A binder for this site on the Paenibacillus peptide-methionine (S)-S-oxide reductase faces a mixed surface, where hydrophobic side chains lie among carboxylates, amides and histidines. It has to cover the nonpolar atoms without leaving buried polar groups unpaired. The binder here is a nanobody (VHH), numbered sequentially along its chain, as is the target. All structures and binding effects below come from prediction rather than measurement.

Target sequence: MIDIQVYNPKWAEQFEQIKHILTKQLQELMLHIEHVGSTSIVEQIAKPILDIVVVIPSRQQLPEVITALSLLGYHYRGDLGVEGREAFGRIDDYVPWQPDQQVWMNQHLYVCAQDNLELHRHLTFRNYLRQHLDEVIAYGQLKQQIIKQTEDREQYTILKTDFVEGILAKANRSSF

Starting nanobody: EVQLVESGGGLVQAGGSLRLSCVASGIIVEESTLAWYRQPPGNERDWVATIIDDRLFYADSVKGRFTVSRDNAKNTLYLQMNSLEPEDTATYYCWDNNNFIWGQGTLVTVSS

The two are predicted to dock like this:
């Protein structure tokens, strides 16, 4: 069952709380932390899952980052077939662990070196949609239409992929 | 248009020093996340150093020998390279994290 919700400002608020925790834990290992994906785009309907990317200077930092994240309850899963985008799972719903044992939203946590091309694609897509409400509305309508029209998982993936590639193409032309 | 132009490369003997420059246009160096990378002959591009805000990051292989700095009036990023070794031989590139833009590079050759 695909659970798509209207944009909730608490998504950004929870992201900022998690970012603060990650920043304290990672300190000099990371450059910055990005909220990407649909929950990072105001007015975008989305599954309530935070897509979080920790950006590091290079893969040289990755072993220490894996260790530091494990102390917060994240476990390393490898790149899962997306080169240079290192994925992390959560041991439980309290991750990142804090003394008050707060339950957090579902998360996809990734670590990327600053020159990673998939990171660039995530940021380009997010930044374009943040400035183009018409595309935010169109993407939301597409998601709703796909859910209503087909049970084919491959077709769902294909239809979303074409929209994403279209946005990236538009963003590259708008650089002028 | 964002452009990064490296200069200052050349031939130097081991133990020597060089300062590389990266002159930027289309961005404000003071406000940008910028990095140095290098590509040794026949090898992949390796990260050297990054500057973000007032924080400096260095690859282990260059710590204590290389220093990154900025001249905001000249909109220029520098890489001061001291105690150079033959393994430092590479083409050095300036990288703009914000726009995903590379410079064209400047060759550094360290002779033994």

Each step mutates the incumbent, the best design so far, and is compared with it.

## Step 1: position 50

With p.Thr50Gln in CDR2, predicted binding is much weaker. Binder Thr50 packs against target Leu31 and hydrogen-bonds to target Gln114, whereas the variant cannot be placed reliably. Glutamine can also form hydrogen bonds, but it may be too long for this space.

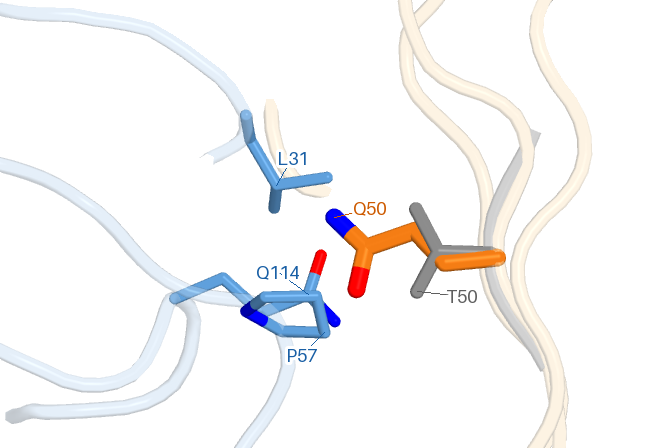
p.Thr50Gln is overlaid on the earlier pose near target Leu31, Pro57 and Gln114, with the old side chain gray, the new one orange and target residues blue. The close-ups each come from a single predicted structure, whose polar contacts are dashed; a bond that most other predictions lack is treated as absent in the text.

## Step 2: four CDR2 positions

The calculation strongly disfavors p.Thr50Ile/p.Ile52Gln/p.Arg55Leu/p.Ala59Leu. In the incumbent, Thr50 and Ile52 cover target Leu31, Arg55 bonds to the backbone of target Met30 and Leu31, and Ala59 grazes target Gln60. The variant gives up the hydrogen-bonding groups at 50 and 55, but no dependable pose emerges and no single mutation can be blamed.

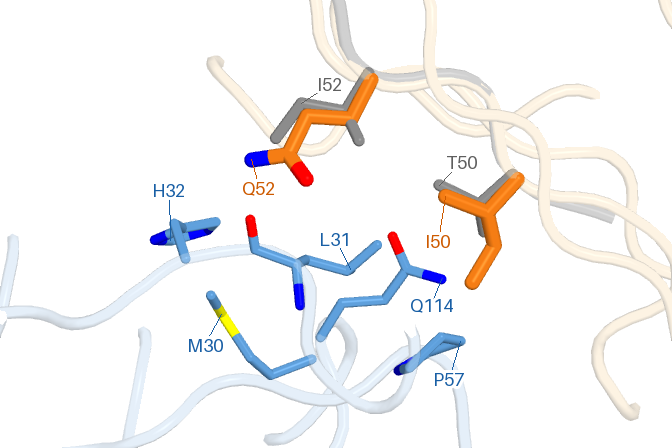
p.Thr50Ile/p.Ile52Gln is overlaid on the earlier pose near target Met30, Leu31, His32 and Gln114.

## Step 3: CDR1 and CDR2

Predicted binding is stronger with p.Ala35Asn/p.Ile52Lys/p.Arg55Tyr/p.Phe57Tyr, which becomes the incumbent. In CDR1, Asn35 hydrogen-bonds to target Gln114, which alanine only brushed. In CDR2, Lys52 keeps the packing on target Leu31 and adds a bond to its backbone. Tyr55 trades arginine's backbone bonds for packing on target Glu28, while Tyr57 bonds to the Glu28 backbone and still covers target Leu31 and Pro57.

Elsewhere, binder Thr33 reaches target Leu31, Asn97 packs on target Gln114, and the Tyr58 backbone bonds to target Gln60. Binder Tyr37 loses its bond to Gln114, and Thr50 its packing on Leu31. Better pairing of polar groups may explain the gain, but the credit belongs to the set.

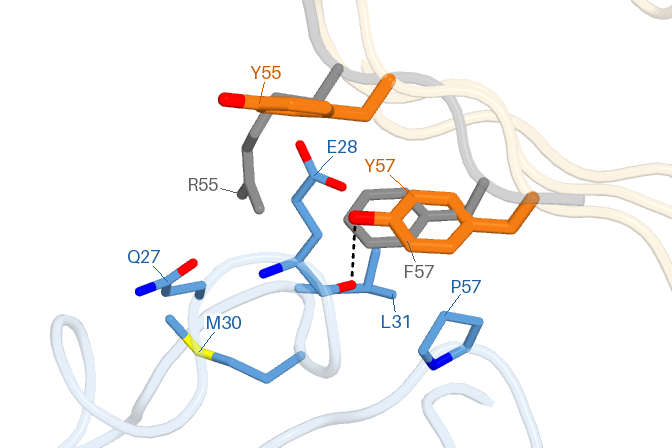
p.Arg55Tyr/p.Phe57Tyr is shown beside target Glu28, Met30, Leu31 and Pro57.

## Step 4: aromatics in CDR2 and CDR3

For p.Tyr55Gly/p.Tyr58Gln/p.Trp95Arg/p.Phe100Gly, predicted binding is far weaker. The nanobody moves to a different pose, in which positions 55 and 58 make no lasting contact. Trp95 had packed on target Gln114 and Asp115, and Phe100 on target Asp115, Asn116 and His120. Arg95 instead meets target Thr23, and Gly100 skims target His20. Removing four rings probably leaves too little surface to hold the original site.

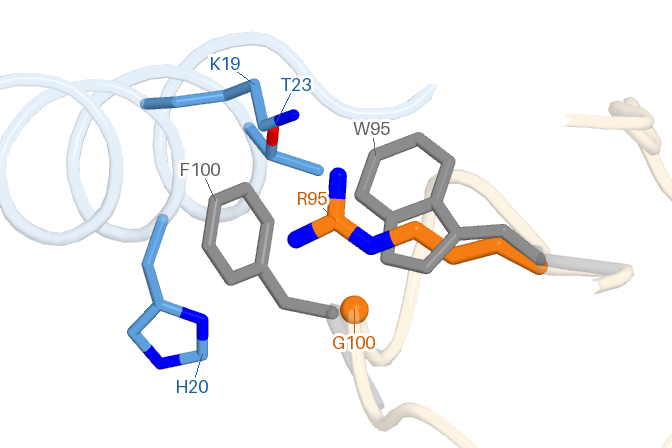
p.Trp95Arg/p.Phe100Gly is shown near target Lys19, His20 and Thr23, with the old binder overlaid on the new pose.

## Step 5: positions 35, 55, 58 and 59

The combination p.Asn35Asp/p.Tyr55Trp/p.Tyr58Leu/p.Ala59Pro is heavily disfavored by the calculation. It alters the binder's contacts with target Gln114 (position 35), Glu28 (55) and Gln60 (58 and 59), and the resulting pose is uncertain. Aspartate may bury a charge and proline may distort CDR2, though neither effect is isolated.

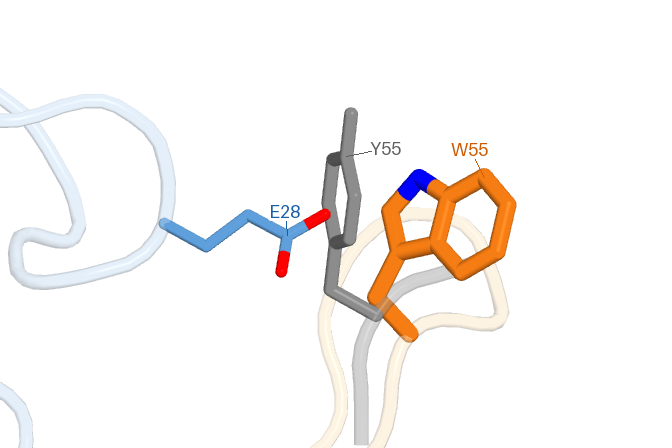
p.Tyr55Trp is overlaid on the earlier pose beside target Glu28.

## Step 6: positions 52, 58, 95 and 100

Predicted binding is much weaker for p.Lys52Arg/p.Tyr58Phe/p.Trp95Phe/p.Phe100Gln. No reliable pose is found. The CDR2 changes are conservative, at residues that bond to target Leu31 and Gln60. The CDR3 changes shrink one ring and remove another around target Asp115, a plausible but unproven cause.

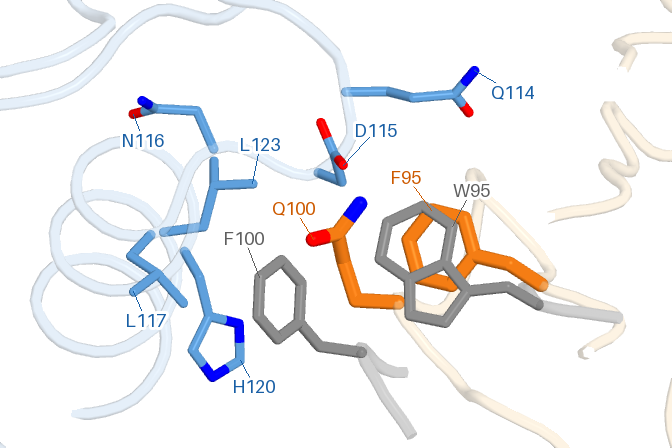
p.Trp95Phe/p.Phe100Gln is shown with target Gln114, Asp115, Asn116 and His120.

## Step 7: position 50

The calculation strongly disfavors p.Thr50Tyr. Threonine's hydroxyl bonds to target Gln114, while the tyrosine variant yields no trustworthy pose. Both single replacements here are polar but larger, suggesting that the position needs its hydrogen-bonding group on a short side chain.

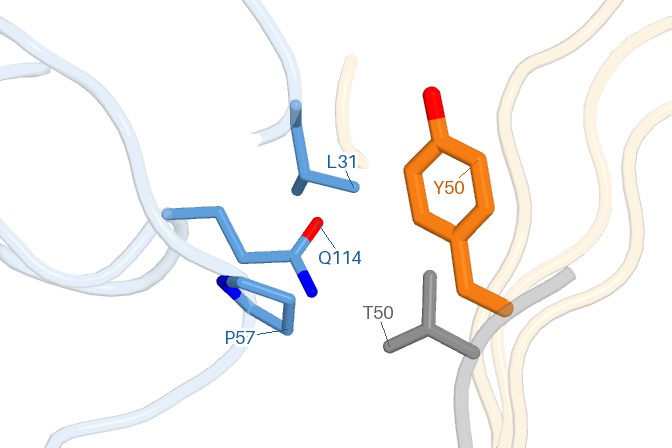
p.Thr50Tyr is shown with target Leu31, Pro57 and Gln114.

## Step 8: position 31

In CDR1, p.Glu31Asp leaves predicted binding essentially unchanged and is not kept. Neither side chain touches the target consistently, and the negative charge is preserved.

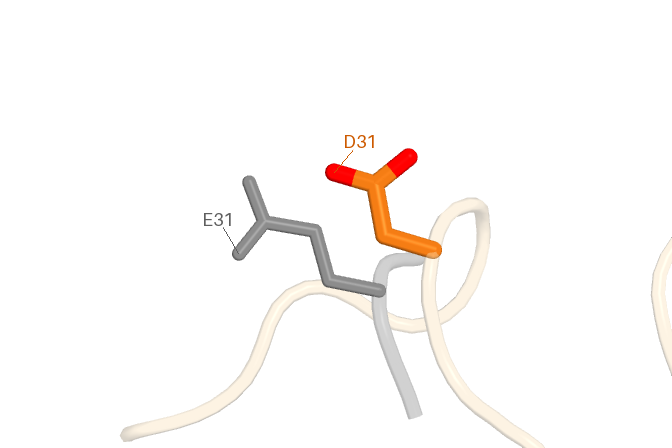
p.Glu31Asp is shown with no target residue close enough to draw.

## Step 9: position 54

The CDR2 mutation p.Asp54Arg is favored by the calculation and joins the incumbent. Neither residue makes a persistent target contact, so contacts do not explain the gain. The charge reversal might act at a distance, since the site includes several acidic residues.

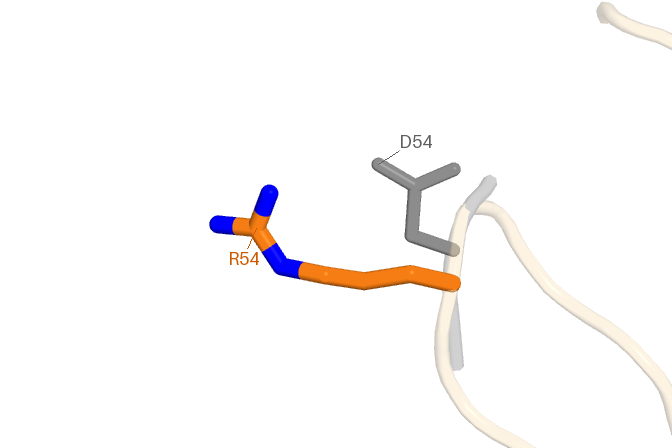
p.Asp54Arg is shown with no target residue within drawing range.

## Step 10: position 97

With p.Asn97Tyr in CDR3, predicted binding is stronger, and the mutation is carried forward. Asparagine hydrogen-bonded to target Gln114. Tyrosine packs against target His32, Val55, Gln114 and Leu123 and bonds to target Glu34. Nearby, binder Thr33 gains a hydrogen bond to His32, Lys52 packs on His32, and Thr50 regains target Leu31. The ring appears to fill a partly hydrophobic recess that asparagine is too small to occupy.

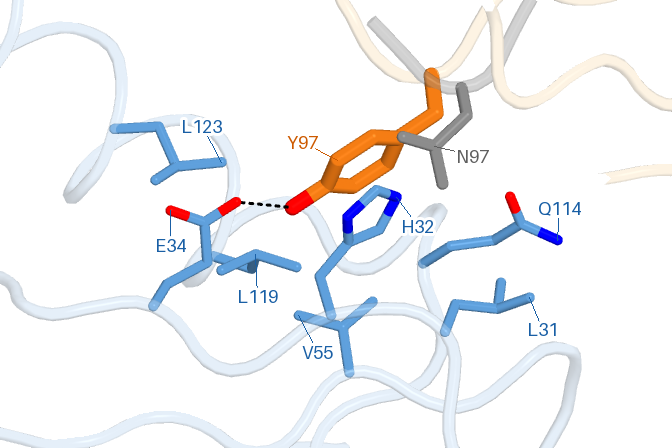
p.Asn97Tyr is shown among target His32, Glu34, Val55, Gln114 and Leu123.

## Step 11: positions 35, 58, 97 and 100

Predicted binding becomes far weaker with p.Asn35Lys/p.Tyr58Phe/p.Tyr97Trp/p.Phe100Leu. The model cannot place this variant with confidence. Lysine puts a long, charged chain where Asn35 paired with target Gln114, which may cause crowding. However, the residues facing target Gln60, Leu123 and His120 change too, so the cause is unresolved.

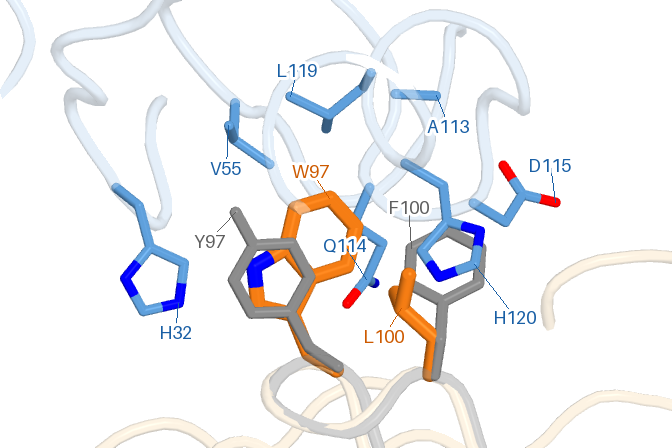
p.Tyr97Trp/p.Phe100Leu is overlaid on the earlier pose near target His32, Gln114, Asp115 and His120.

## Step 12: position 100

The calculation is about neutral on p.Phe100Val in CDR3, so the incumbent stands. Valine keeps the contact with target His120 but loses target Asp115. Binder Tyr97 now also touches His120, while Tyr57 loses a bond to the backbone of target Met30. A smaller hydrophobic residue seems sufficient here.

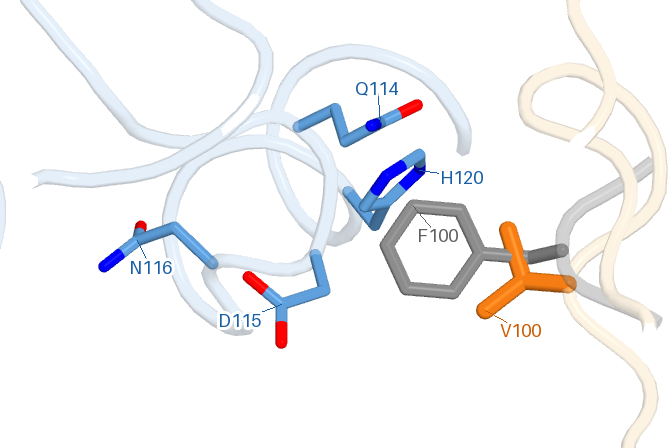
p.Phe100Val is shown near target Asp115 and His120.

## Step 13: position 52

Predicted binding hardly changes with p.Lys52Tyr, which is not adopted. Lysine packs on target Leu31 and His32 and bonds to the Leu31 backbone, whereas tyrosine retains only the His32 packing. Either the ring compensates or the lost contacts contribute little.

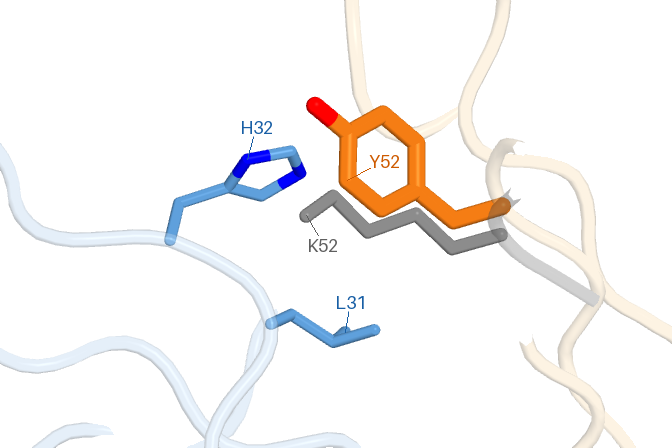
p.Lys52Tyr is shown beside target Leu31 and His32.

## Step 14: all three CDRs

The set p.Asn35Ala/p.Lys52Leu/p.Tyr55Arg/p.Tyr97Leu is disfavored by the calculation. Ala35 loses the bond to target Gln114, and Leu52 keeps only packing on target Leu31. Leu97 touches target His32 and Gln114 but misses Glu34, Val55 and Leu123, and binder Thr33 loses its bond to His32. Arg55 restores bonds to the backbone of target Met30 and Leu31, apparently without offsetting the combined losses.

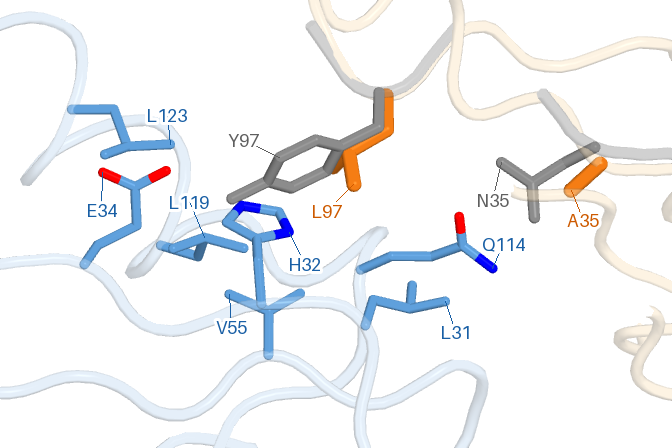
p.Asn35Ala/p.Tyr97Leu is shown with target His32, Glu34, Val55, Gln114 and Leu123.

## Step 15: position 97

On its own, p.Tyr97Thr makes predicted binding weaker. Threonine packs on and bonds to target Gln114 but reaches none of tyrosine's other partners. The contacts that binder Thr33, Thr50 and Lys52 gained in step 10 also disappear. As with asparagine, a short polar side chain seems to leave the recess unfilled.

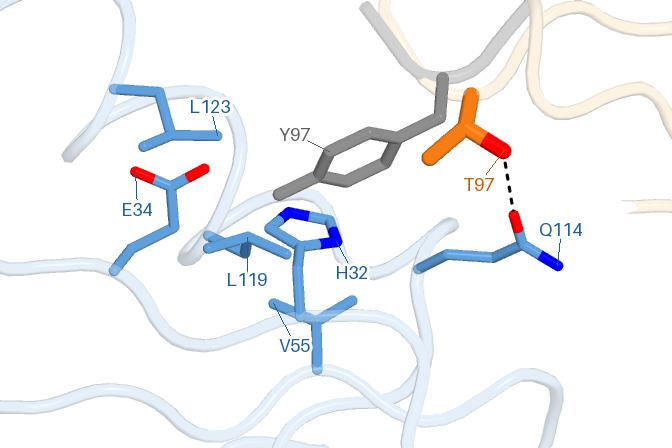
p.Tyr97Thr is shown with target His32, Glu34, Val55, Gln114 and Leu123.

## Step 16: position 57

For p.Tyr57Phe in CDR2, predicted binding is about the same, and tyrosine stays. Removing the hydroxyl removes bonds to the backbone of target Glu28 and Met30, and binder Trp47 loses contact with target Gln60. The ring still covers target Glu28, Leu31 and Pro57, so packing is probably this position's main contribution.

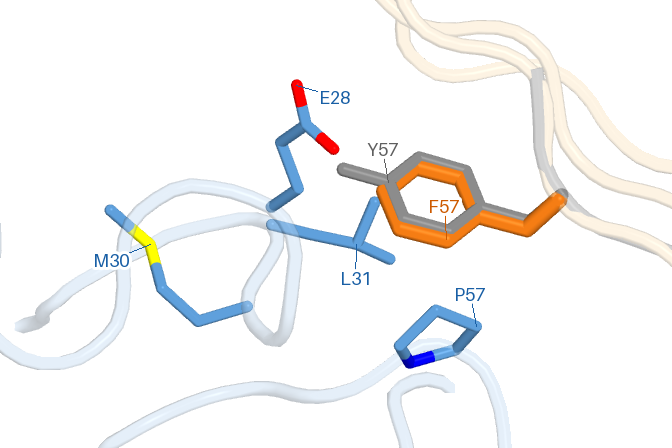
p.Tyr57Phe is shown against target Glu28, Met30, Leu31 and Pro57.

## Step 17: position 33

The calculation disfavors p.Thr33Phe in CDR1. Threonine packs on target Leu31 and hydrogen-bonds to target His32, while phenylalanine only packs on His32. Binder Lys52 and Tyr97 both lose that histidine, suggesting that the added ring displaces useful contacts.

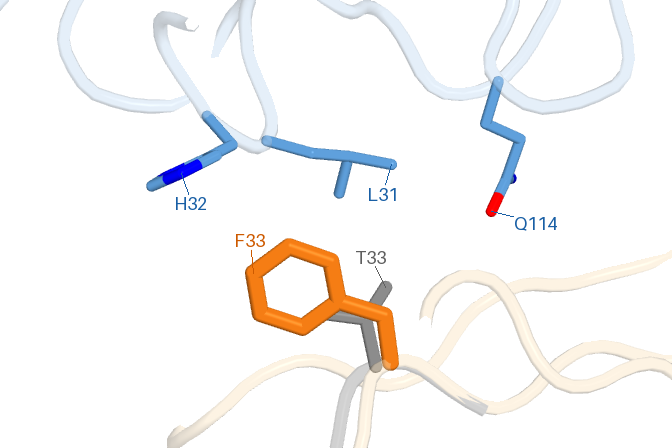
p.Thr33Phe is shown near target Leu31, His32 and Gln114.

## Step 18: position 97

Alone, p.Tyr97Trp has little effect on predicted binding and is not kept. Tryptophan retains packing on target His32, Gln114 and Leu123, but loses Val55 and the Glu34 bond, and binder Trp47 leaves target Gln60. Aromatic bulk therefore seems to matter more than the hydroxyl. This mutation by itself does not account for the outcome of step 11.

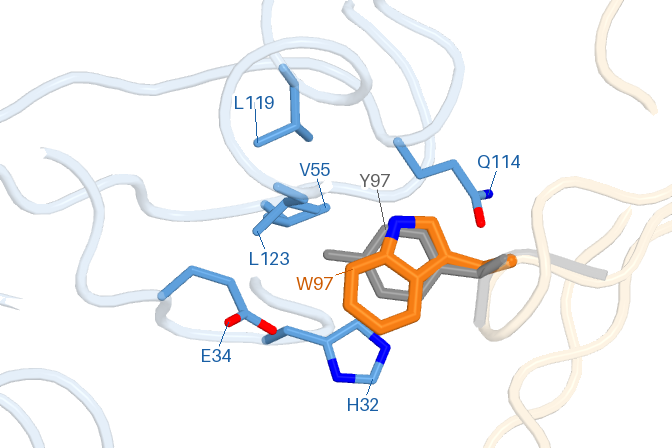
p.Tyr97Trp is shown among target His32, Glu34, Val55, Gln114 and Leu123.

## Resulting design

The best design is the incumbent from step 10, carrying p.Ala35Asn/p.Ile52Lys/p.Asp54Arg/p.Arg55Tyr/p.Phe57Tyr/p.Asn97Tyr. Its predicted binding is much stronger than that of the starting nanobody, and its interface is modelled with confidence.

Final nanobody: EVQLVESGGGLVQAGGSLRLSCVASGIIVEESTLNWYRQPPGNERDWVATIKDRYLYYADSVKGRFTVSRDNAKNTLYLQMNSLEPEDTATYYCWDYNNFIWGQGTLVTVSS

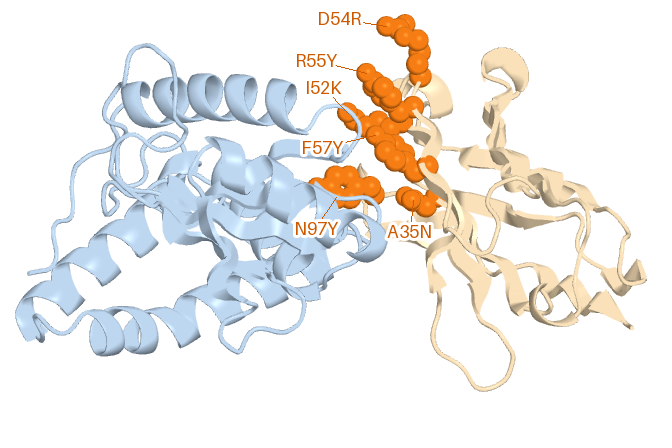
The final complex has the target in pale blue, the binder in pale orange and the side chains that differ from the start as orange spheres.

## What the target wants

The predictions favor a large aromatic, tyrosine or tryptophan, at binder position 97, against target His32, Gln114 and Leu123. Beside it they favor small polar residues: Thr33 for target His32, and Thr50 for target Gln114. Asn35 also bonds to Gln114, although its effect is never isolated. Arginine is preferred to aspartate at 54 despite making no steady contact.

A ring at 57 covers target Leu31 and Pro57, with its hydroxyl optional. Position 52 accepts lysine or tyrosine, and position 100 accepts phenylalanine or valine against target His120. The rest of the modelled interface includes binder Tyr37 and Trp95 on target Asp115, Tyr55 on target Glu28, and Trp47, Tyr58 and Asp60 around target Gln60, none of them tested singly.

The calculation disfavors larger residues at 50, a bulky ring at 33, short polar residues at 97, and removing several interface aromatics at once.